# Shaping a Nanobody Interface Against a Zinc Ribbon Protein

The target is a bacterial zinc ribbon domain-containing protein.

Target sequence: MDVTCESCGMPIESGRYCTHCTDENGHLQEFEVRFERMVAWQERRSPGTPRTELEAQTRAYMATMPAWRDHPALA

Starting nanobody, numbered sequentially along its chain: QLQLVESGGGLVQAGGSLRLSCTASGSAIYLGWFRQGPGKEREFVAYIDTFFDHPYYADSVKGRFTISRDNAKNTLYLQMNSLKSEDTAVYYCAASKAGRHLEFDVWGKGTRVTVSS

A model of the two together, with the target as the first chain:
């Protein structure tokens, strides 16, 4: 129970990544794909919040994840 | 510094319900509840991530306890239903500020829950 997805933080039973963060071949999605999907998730939950604020929140969250913390787009 | 303050503990009859609250003074990646019963080691109860609000529960509380958040109040909740004497414990709110393995490094002082039969 102590394993979490290195891309998005969701709990998983094993491995490095959950199925939501991988493509059909089991490889980690590209940063831009994952970022946009997470921002879209936030938009559905917070429709009154400006997109620029949701993008900042999403970048801050992804920067804490092992898969993304050193990614050039988060510099 | 992130601080966590629990409330809502008390005395309740077996079969009853109680809702615990935890107010956070800052942000965290994961928020959770742990408990320590008399003479026992502290054990995991539930946690939730603060981005998706996806909950996870210990097997012993599944179906009886519900973890949730009120984002506007920066408050974590634990709704405890169908309480049993073995649920008697000090309940701690906990937080993780890092997005690595589930390691909670910020702790509240705890709130006592006593379940009488």
């Amino acid at each position: 129970m102590d394993v979490t997805c290195e891309s998005c933080g969701m709990p998983i039973e094993s491995g490095r990544y959950c199925t939501h963060c991988t493509d059909e071949n089991g490889h980690l999605q590209e940063f831009e794909v994952r970022f946009e999907r997470m921002v879209a998730w936030q938009e559905r939950r917070s429709p009154g919040t400006p997109r620029t604020e949701l993008e900042a929140q999403t970048r801050a969250y992804m920067a804490t994840m092992p898969a993304w913390r050193d990614h050039p787009a988060l510099a | 510094q992130l601080q966590l303050v629990e409330s809502g503990g008390g005395l309740v009859q077996a079969g009853g319900s109680l809702r615990l609250s935890c107010t956070a003074s800052g942000s965290a990646i994961y928020l959770g509840w742990f408990r320590q019963g008399p003479g026992k080691e502290r054990e995991f109860v539930a946690y939730i991530d603060t981005f998706f609000d996806h909950p996870y529960y210990a097997d012993s509380v599944k179906g009886r306890f519900t973890i949730s958040r009120d984002n506007a109040k920066n408050t974590l909740y634990l709704q405890m239903n169908s309480l049993k004497s073995e649920d008697t414990a000090v309940y701690y709110c906990a937080a993780s500020k890092a997005g690595r393995h589930l390691e909670f490094d910020v702790w509240g002082k705890g709130t006592r829950v006593t379940v009488s039969s």

None of these binders has been made or assayed, so every structure and binding effect is a prediction.

## The first and second binding loops

The starting nanobody serves as the template until a mutant improves on it and takes its place. The first mutant, Y30L, replaces a tyrosine in the binder's first loop, whose partners are unknown because the template has no reliable docking position. The edit is predicted to be harmful. The mutant cannot be placed reliably either, so contacts offer no explanation.

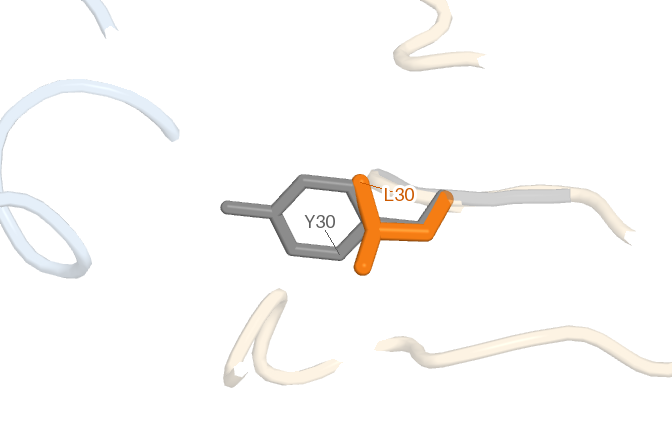
Y30L, with the old binder laid onto the new pose, the old side chain gray and the new one orange; target residues, blue elsewhere, are too distant to appear. Here and below, any dashes link polar atoms that lie close in one sampled model; the text goes by what most predictions agree on, which may be fewer bonds.

I29F/F51L enlarges one hydrophobic side chain in the first loop and shrinks another in the second, again without known partners. This pair is predicted to be harmful. The pose remains uncertain, and neither edit can be singled out.

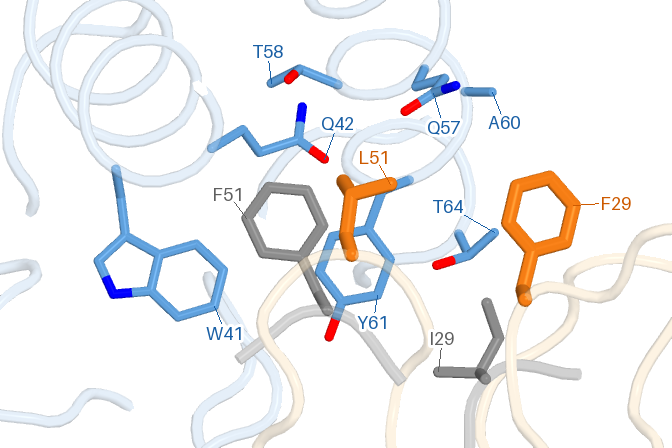
I29F/F51L near target residues including Gln42, Thr58, Tyr61 and Thr64.

H54V exchanges a second-loop histidine, also without defined contacts, for valine. The change is predicted to be harmless, but brings no gain and is not kept. Val54 only grazes target Met10, perhaps too lightly to matter.

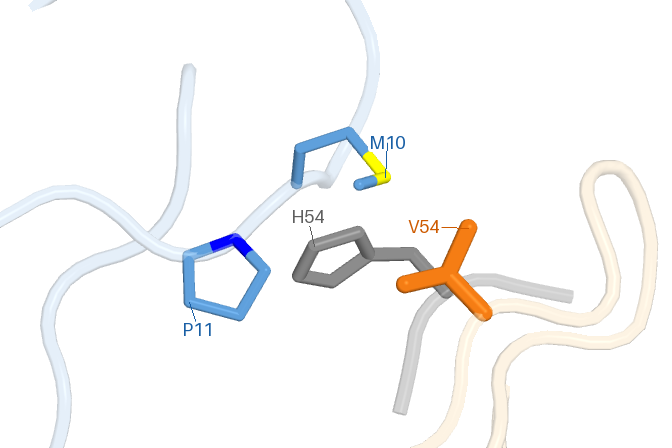
H54V beside target Met10 and Pro11.

F52M puts a flexible side chain in place of a rigid ring in the same unsettled template. Predicted to be helpful, this mutant becomes the template. The binder now has a defined pose, with Met52 against target Met10, Trp41 and Tyr61. Methionine may adapt well to this hydrophobic patch, where a target loop meets the helices.

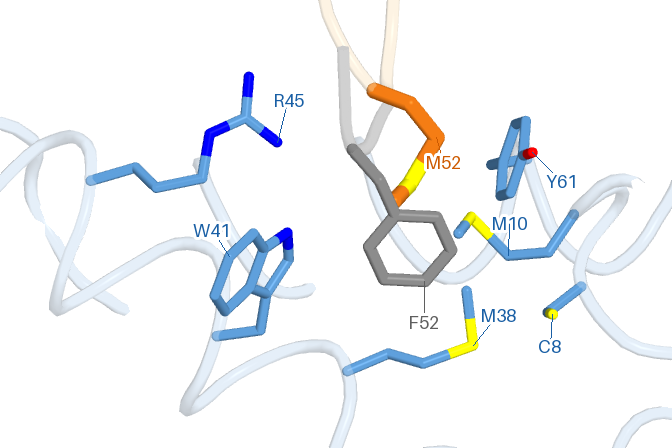
F52M among target residues including Met10, Trp41 and Tyr61.

## The target's helices and the adjoining patch

F51Y/M52F adds a hydroxyl to binder Phe51, which rests on target Met38, Gln42, Thr58 and Tyr61, and returns Met52 on the neighboring patch to phenylalanine. Together the edits are predicted to be helpful, and both enter the template.

Tyr51 keeps those packing partners, adds target Gln57, and hydrogen-bonds to target Thr58 and the Met38 backbone. Phe52 covers the previous patch plus target Cys8 and Met38, while binder Lys62 gains a salt bridge to target Asp2. This step does not separate the two edits, but the mutant differs from the starting nanobody only by F51Y. Tyrosine is therefore favored in that background, probably because it satisfies polar groups within an otherwise hydrophobic site.

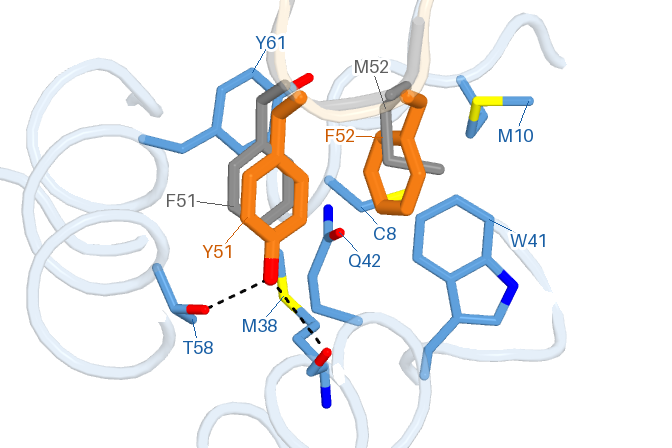
F51Y/M52F with target residues including Met10, Met38, Trp41, Thr58 and Tyr61.

F52R introduces a charge where the binder's ring touches target Cys8, Met10, Met38, Trp41 and Tyr61. It is predicted to be harmful. Arg52 contacts target Met10 and hydrogen-bonds to the Gly9 backbone, but leaves the helices. The pose shifts, and binder Ile29 and Tyr30 lose their hold on target Thr64. A charged group seems poorly suited to the hydrophobic patch.

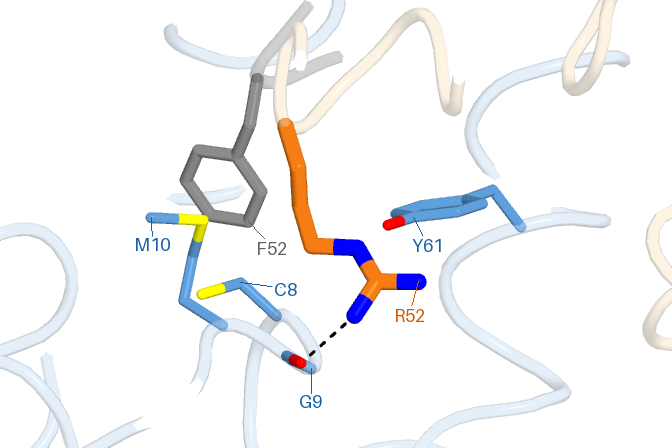
F52R with target Cys8, Gly9, Met10 and Tyr61, the old binder laid onto the new pose.

D49A/Y51W trims binder Asp49, which leans on target Tyr61, and enlarges Tyr51 in its site against the helices. The combination is predicted to be very harmful, and no dependable pose remains. Tryptophan is bulkier and lacks the hydroxyl, a plausible cause, although D49A may contribute.

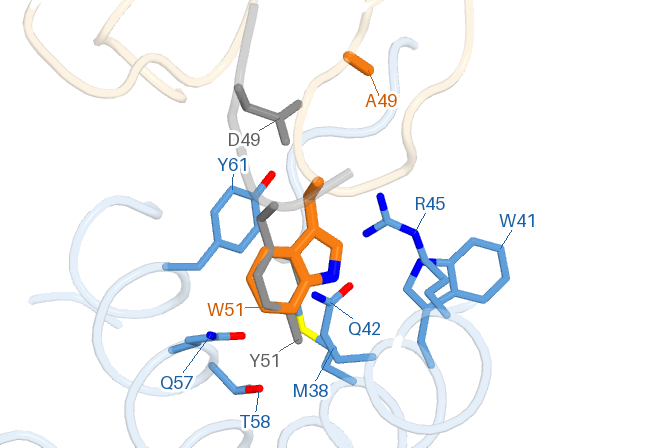
D49A/Y51W with target residues including Met38, Gln42, Thr58 and Tyr61.

## The target's N-terminal region

L102T alters a leucine in the binder's third loop that only brushes target Met1. The edit is predicted to be harmless, with no advantage, so the template keeps leucine. Thr102 has no lasting partner, suggesting that the position contributes little in this pose. Binder Phe52 also loses touch with target Cys8 and Met10, and the contacts do not explain why that is tolerated.

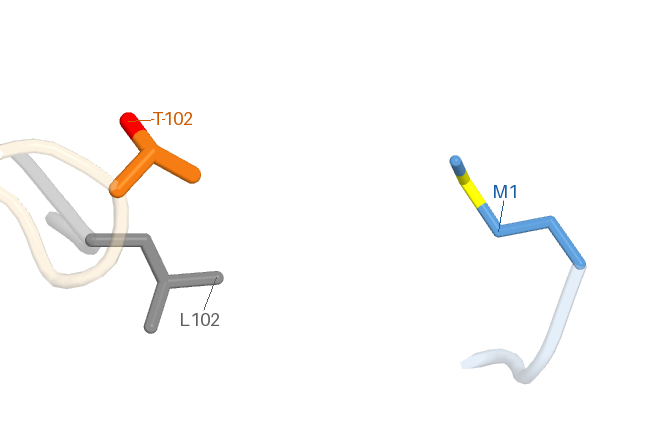
L102T beside target Met1.

Y51Q/Y56S replaces two binder tyrosines: Tyr51 at the helices, and Tyr56, which touches target Thr4 and hydrogen-bonds to the Gly9 backbone. This mutant is predicted to be severely harmful and cannot be docked with confidence. Glutamine can form hydrogen bonds but lacks a ring's broad packing surface, and serine is much shorter than tyrosine. Either loss could be responsible.

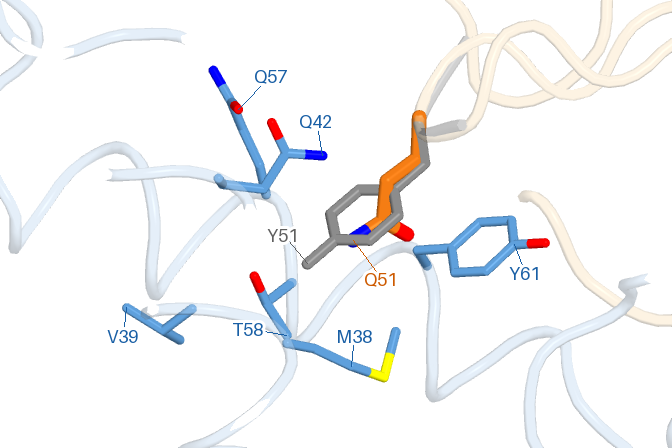
Y51Q laid onto the earlier pose, with target residues including Met38, Gln42, Thr58 and Tyr61.

## The surface around target Tyr61 and Thr64

Y30A strips the ring from binder Tyr30, which lies against target Tyr61 and Thr64 and hydrogen-bonds to the latter. The truncation is predicted to be very harmful, leaving the binder without a clear position. Since leucine also fared poorly here, the site probably needs tyrosine's reach, ring or hydroxyl.

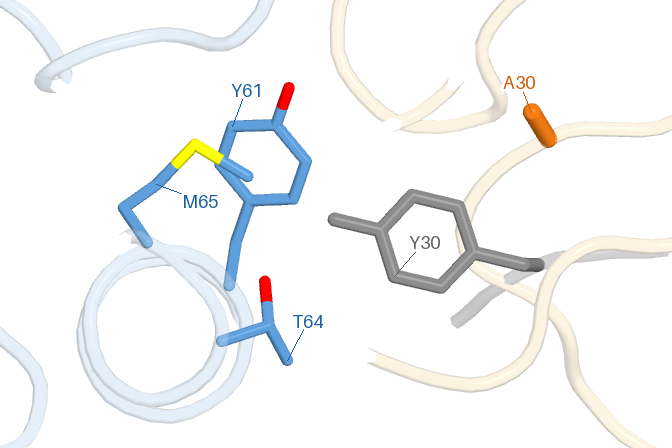
Y30A with target Tyr61, Thr64 and Met65.

I29N places a polar amide where binder Ile29 touches target Ala60, Tyr61 and Thr64. It is predicted to be helpful and is carried into the template. Asn29 hydrogen-bonds to target Thr64, and the pose shifts. Binder Tyr30 leaves the helix to bond with the backbone of target Gly9, while binder Tyr47 gains a hydrogen bond to target Asp2. The benefit may come from this wider rearrangement as much as from the amide's own bond.

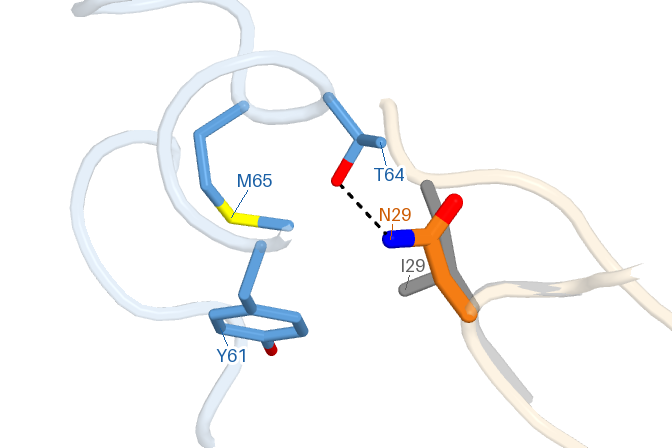
I29N with target Tyr61, Thr64 and Met65, the old binder laid onto the new pose.

## The third binding loop

R100Q removes the charge from binder Arg100, which forms a salt bridge with target Glu6 and pairs backbone to backbone with target Thr4. The edit is predicted to be strongly harmful, and the pose becomes uncertain. Glutamine could in principle make the same backbone bond, which points to arginine's charge and length as the important features.

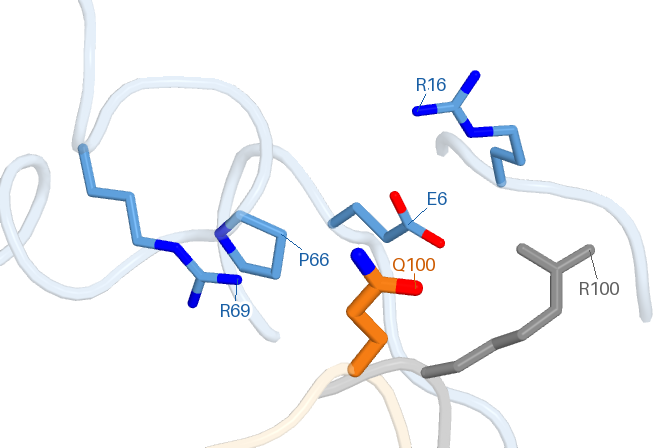
R100Q laid onto the earlier pose, with target Glu6, Arg16, Pro66 and Arg69.

L102T returns on the current template, where Leu102 lies along target Met1, Asp2 and Thr4 and shares a backbone hydrogen bond with Asp2. Here it is predicted to be very harmful, with no reliable pose. The smaller, more polar threonine probably cannot replace that packing. An edit tolerated in one pose can thus be costly in another.

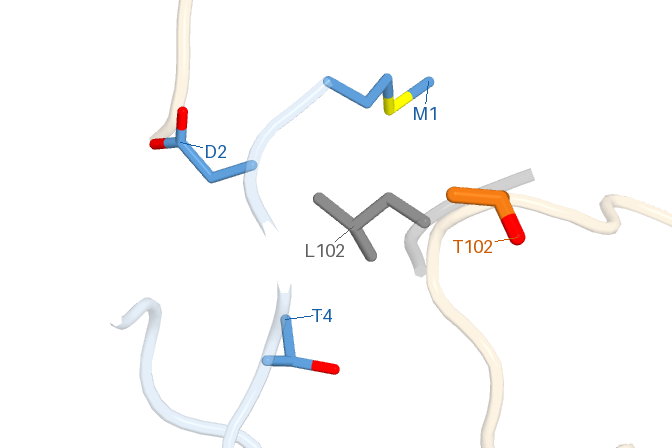
L102T with target Met1, Asp2 and Thr4.

L102H offers a polar ring in place of the same leucine on the target's N-terminus. Histidine, too, is predicted to be severely harmful, and the docking is again unresolved. Together with threonine, it suggests that this position needs leucine's shape or nonpolar character, and that bulk alone is insufficient.

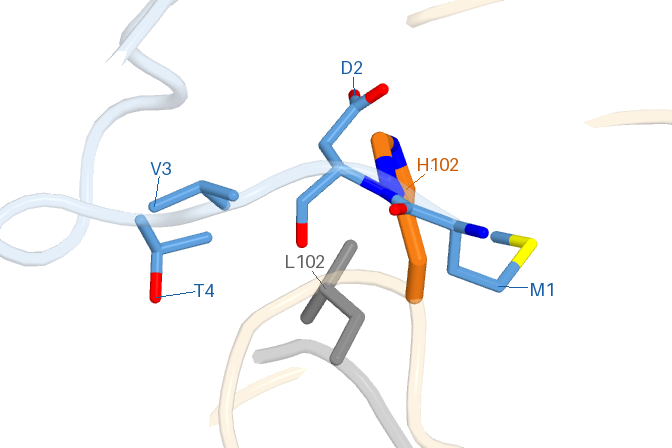
L102H laid onto the earlier pose, with target Met1, Asp2, Val3 and Thr4.

Y51L/R100T changes both the binder tyrosine bonded to target Met38 and Thr58 and the arginine paired with target Glu6. The double edit is predicted to be very harmful, and no well-defined complex emerges. Leucine has no hydroxyl and threonine has no charge, so both may contribute, in unknown shares.

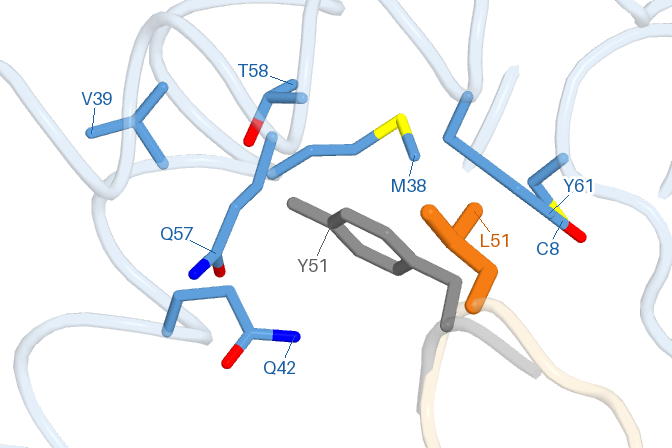
Y51L laid onto the earlier pose, with target residues including Met38, Gln42, Thr58 and Tyr61.

## The patch around target Met10

D49L swaps a binder aspartate in faint contact with target Met10 for leucine. The swap is predicted to be helpful, and the mutant becomes the template. Leu49 settles against that methionine, and binder Asn29 gains contact with target Tyr61, although binder Ala98 parts from target Met65. A hydrocarbon side chain likely suits this patch better than a carboxylate, which is costly to withdraw from water.

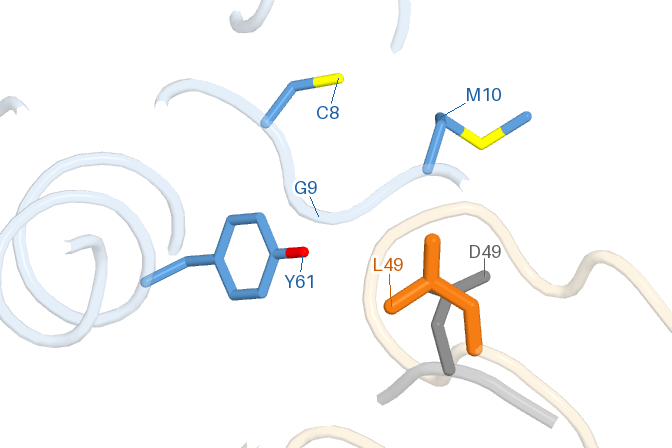
D49L with target Cys8, Gly9, Met10 and Tyr61.

F52I substitutes isoleucine for the binder ring that now covers target Cys8, Met10 and Trp41. It is predicted to be highly harmful, and the binder loses its defined position. Hydrophobicity alone appears insufficient. Isoleucine branches close to the backbone and may not reach the surface available to phenylalanine or methionine.

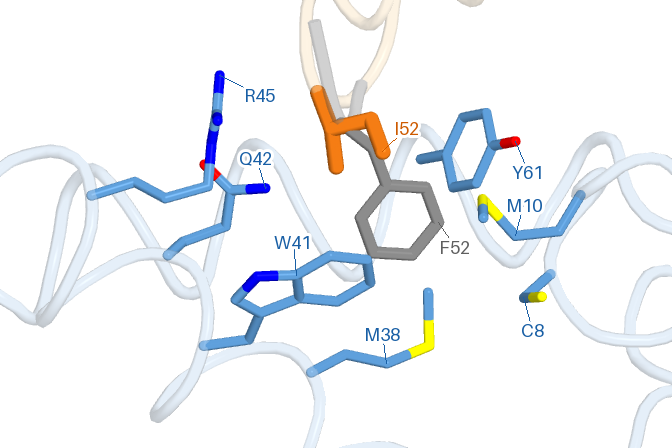
F52I among target residues including Cys8, Met10 and Trp41.

## The whole interface

The best design in the series carries I29N/D49L/F51Y. It is predicted to be far better than the starting nanobody, with moderate confidence in its modelled interface.

Final sequence: QLQLVESGGGLVQAGGSLRLSCTASGSANYLGWFRQGPGKEREFVAYILTYFDHPYYADSVKGRFTISRDNAKNTLYLQMNSLKSEDTAVYYCAASKAGRHLEFDVWGKGTRVTVSS

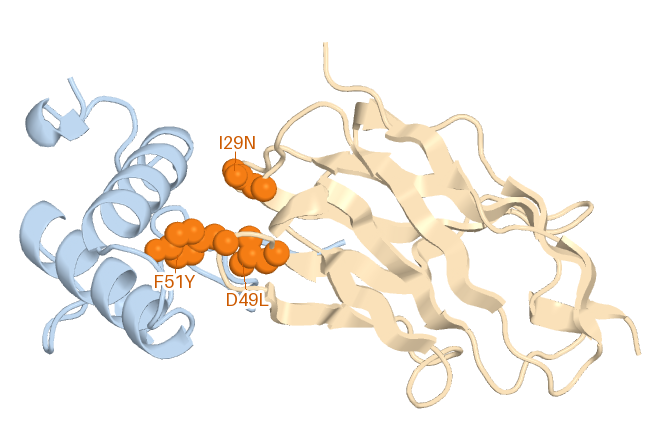
The final complex, with the target pale blue, the binder pale orange and the I29N/D49L/F51Y side chains as orange spheres.

At the target's helices, the predictions favor binder Tyr51, whose ring and hydroxyl suit the site formed by target Met38, Gln42, Thr58 and Tyr61. Around target Met10 they favor nonpolar side chains: leucine at binder position 49 and one with sufficient reach, here phenylalanine, at 52. In the first loop, they favor Asn29 bonded to target Thr64 and a tyrosine retained at 30. In the third, they favor a positive Arg100 opposite target Glu6 and a hydrophobic Leu102 along the target's N-terminus.

The predictions argue against arginine or isoleucine at binder position 52, smaller aliphatic residues at 30, loss of charge at 100 and, in the final pose, polar residues at 102. Replacing Tyr51 also looks unfavorable, although tryptophan, glutamine and leucine each appear only alongside another edit. These preferences depend on the pose, so they need checking again whenever the binder shifts.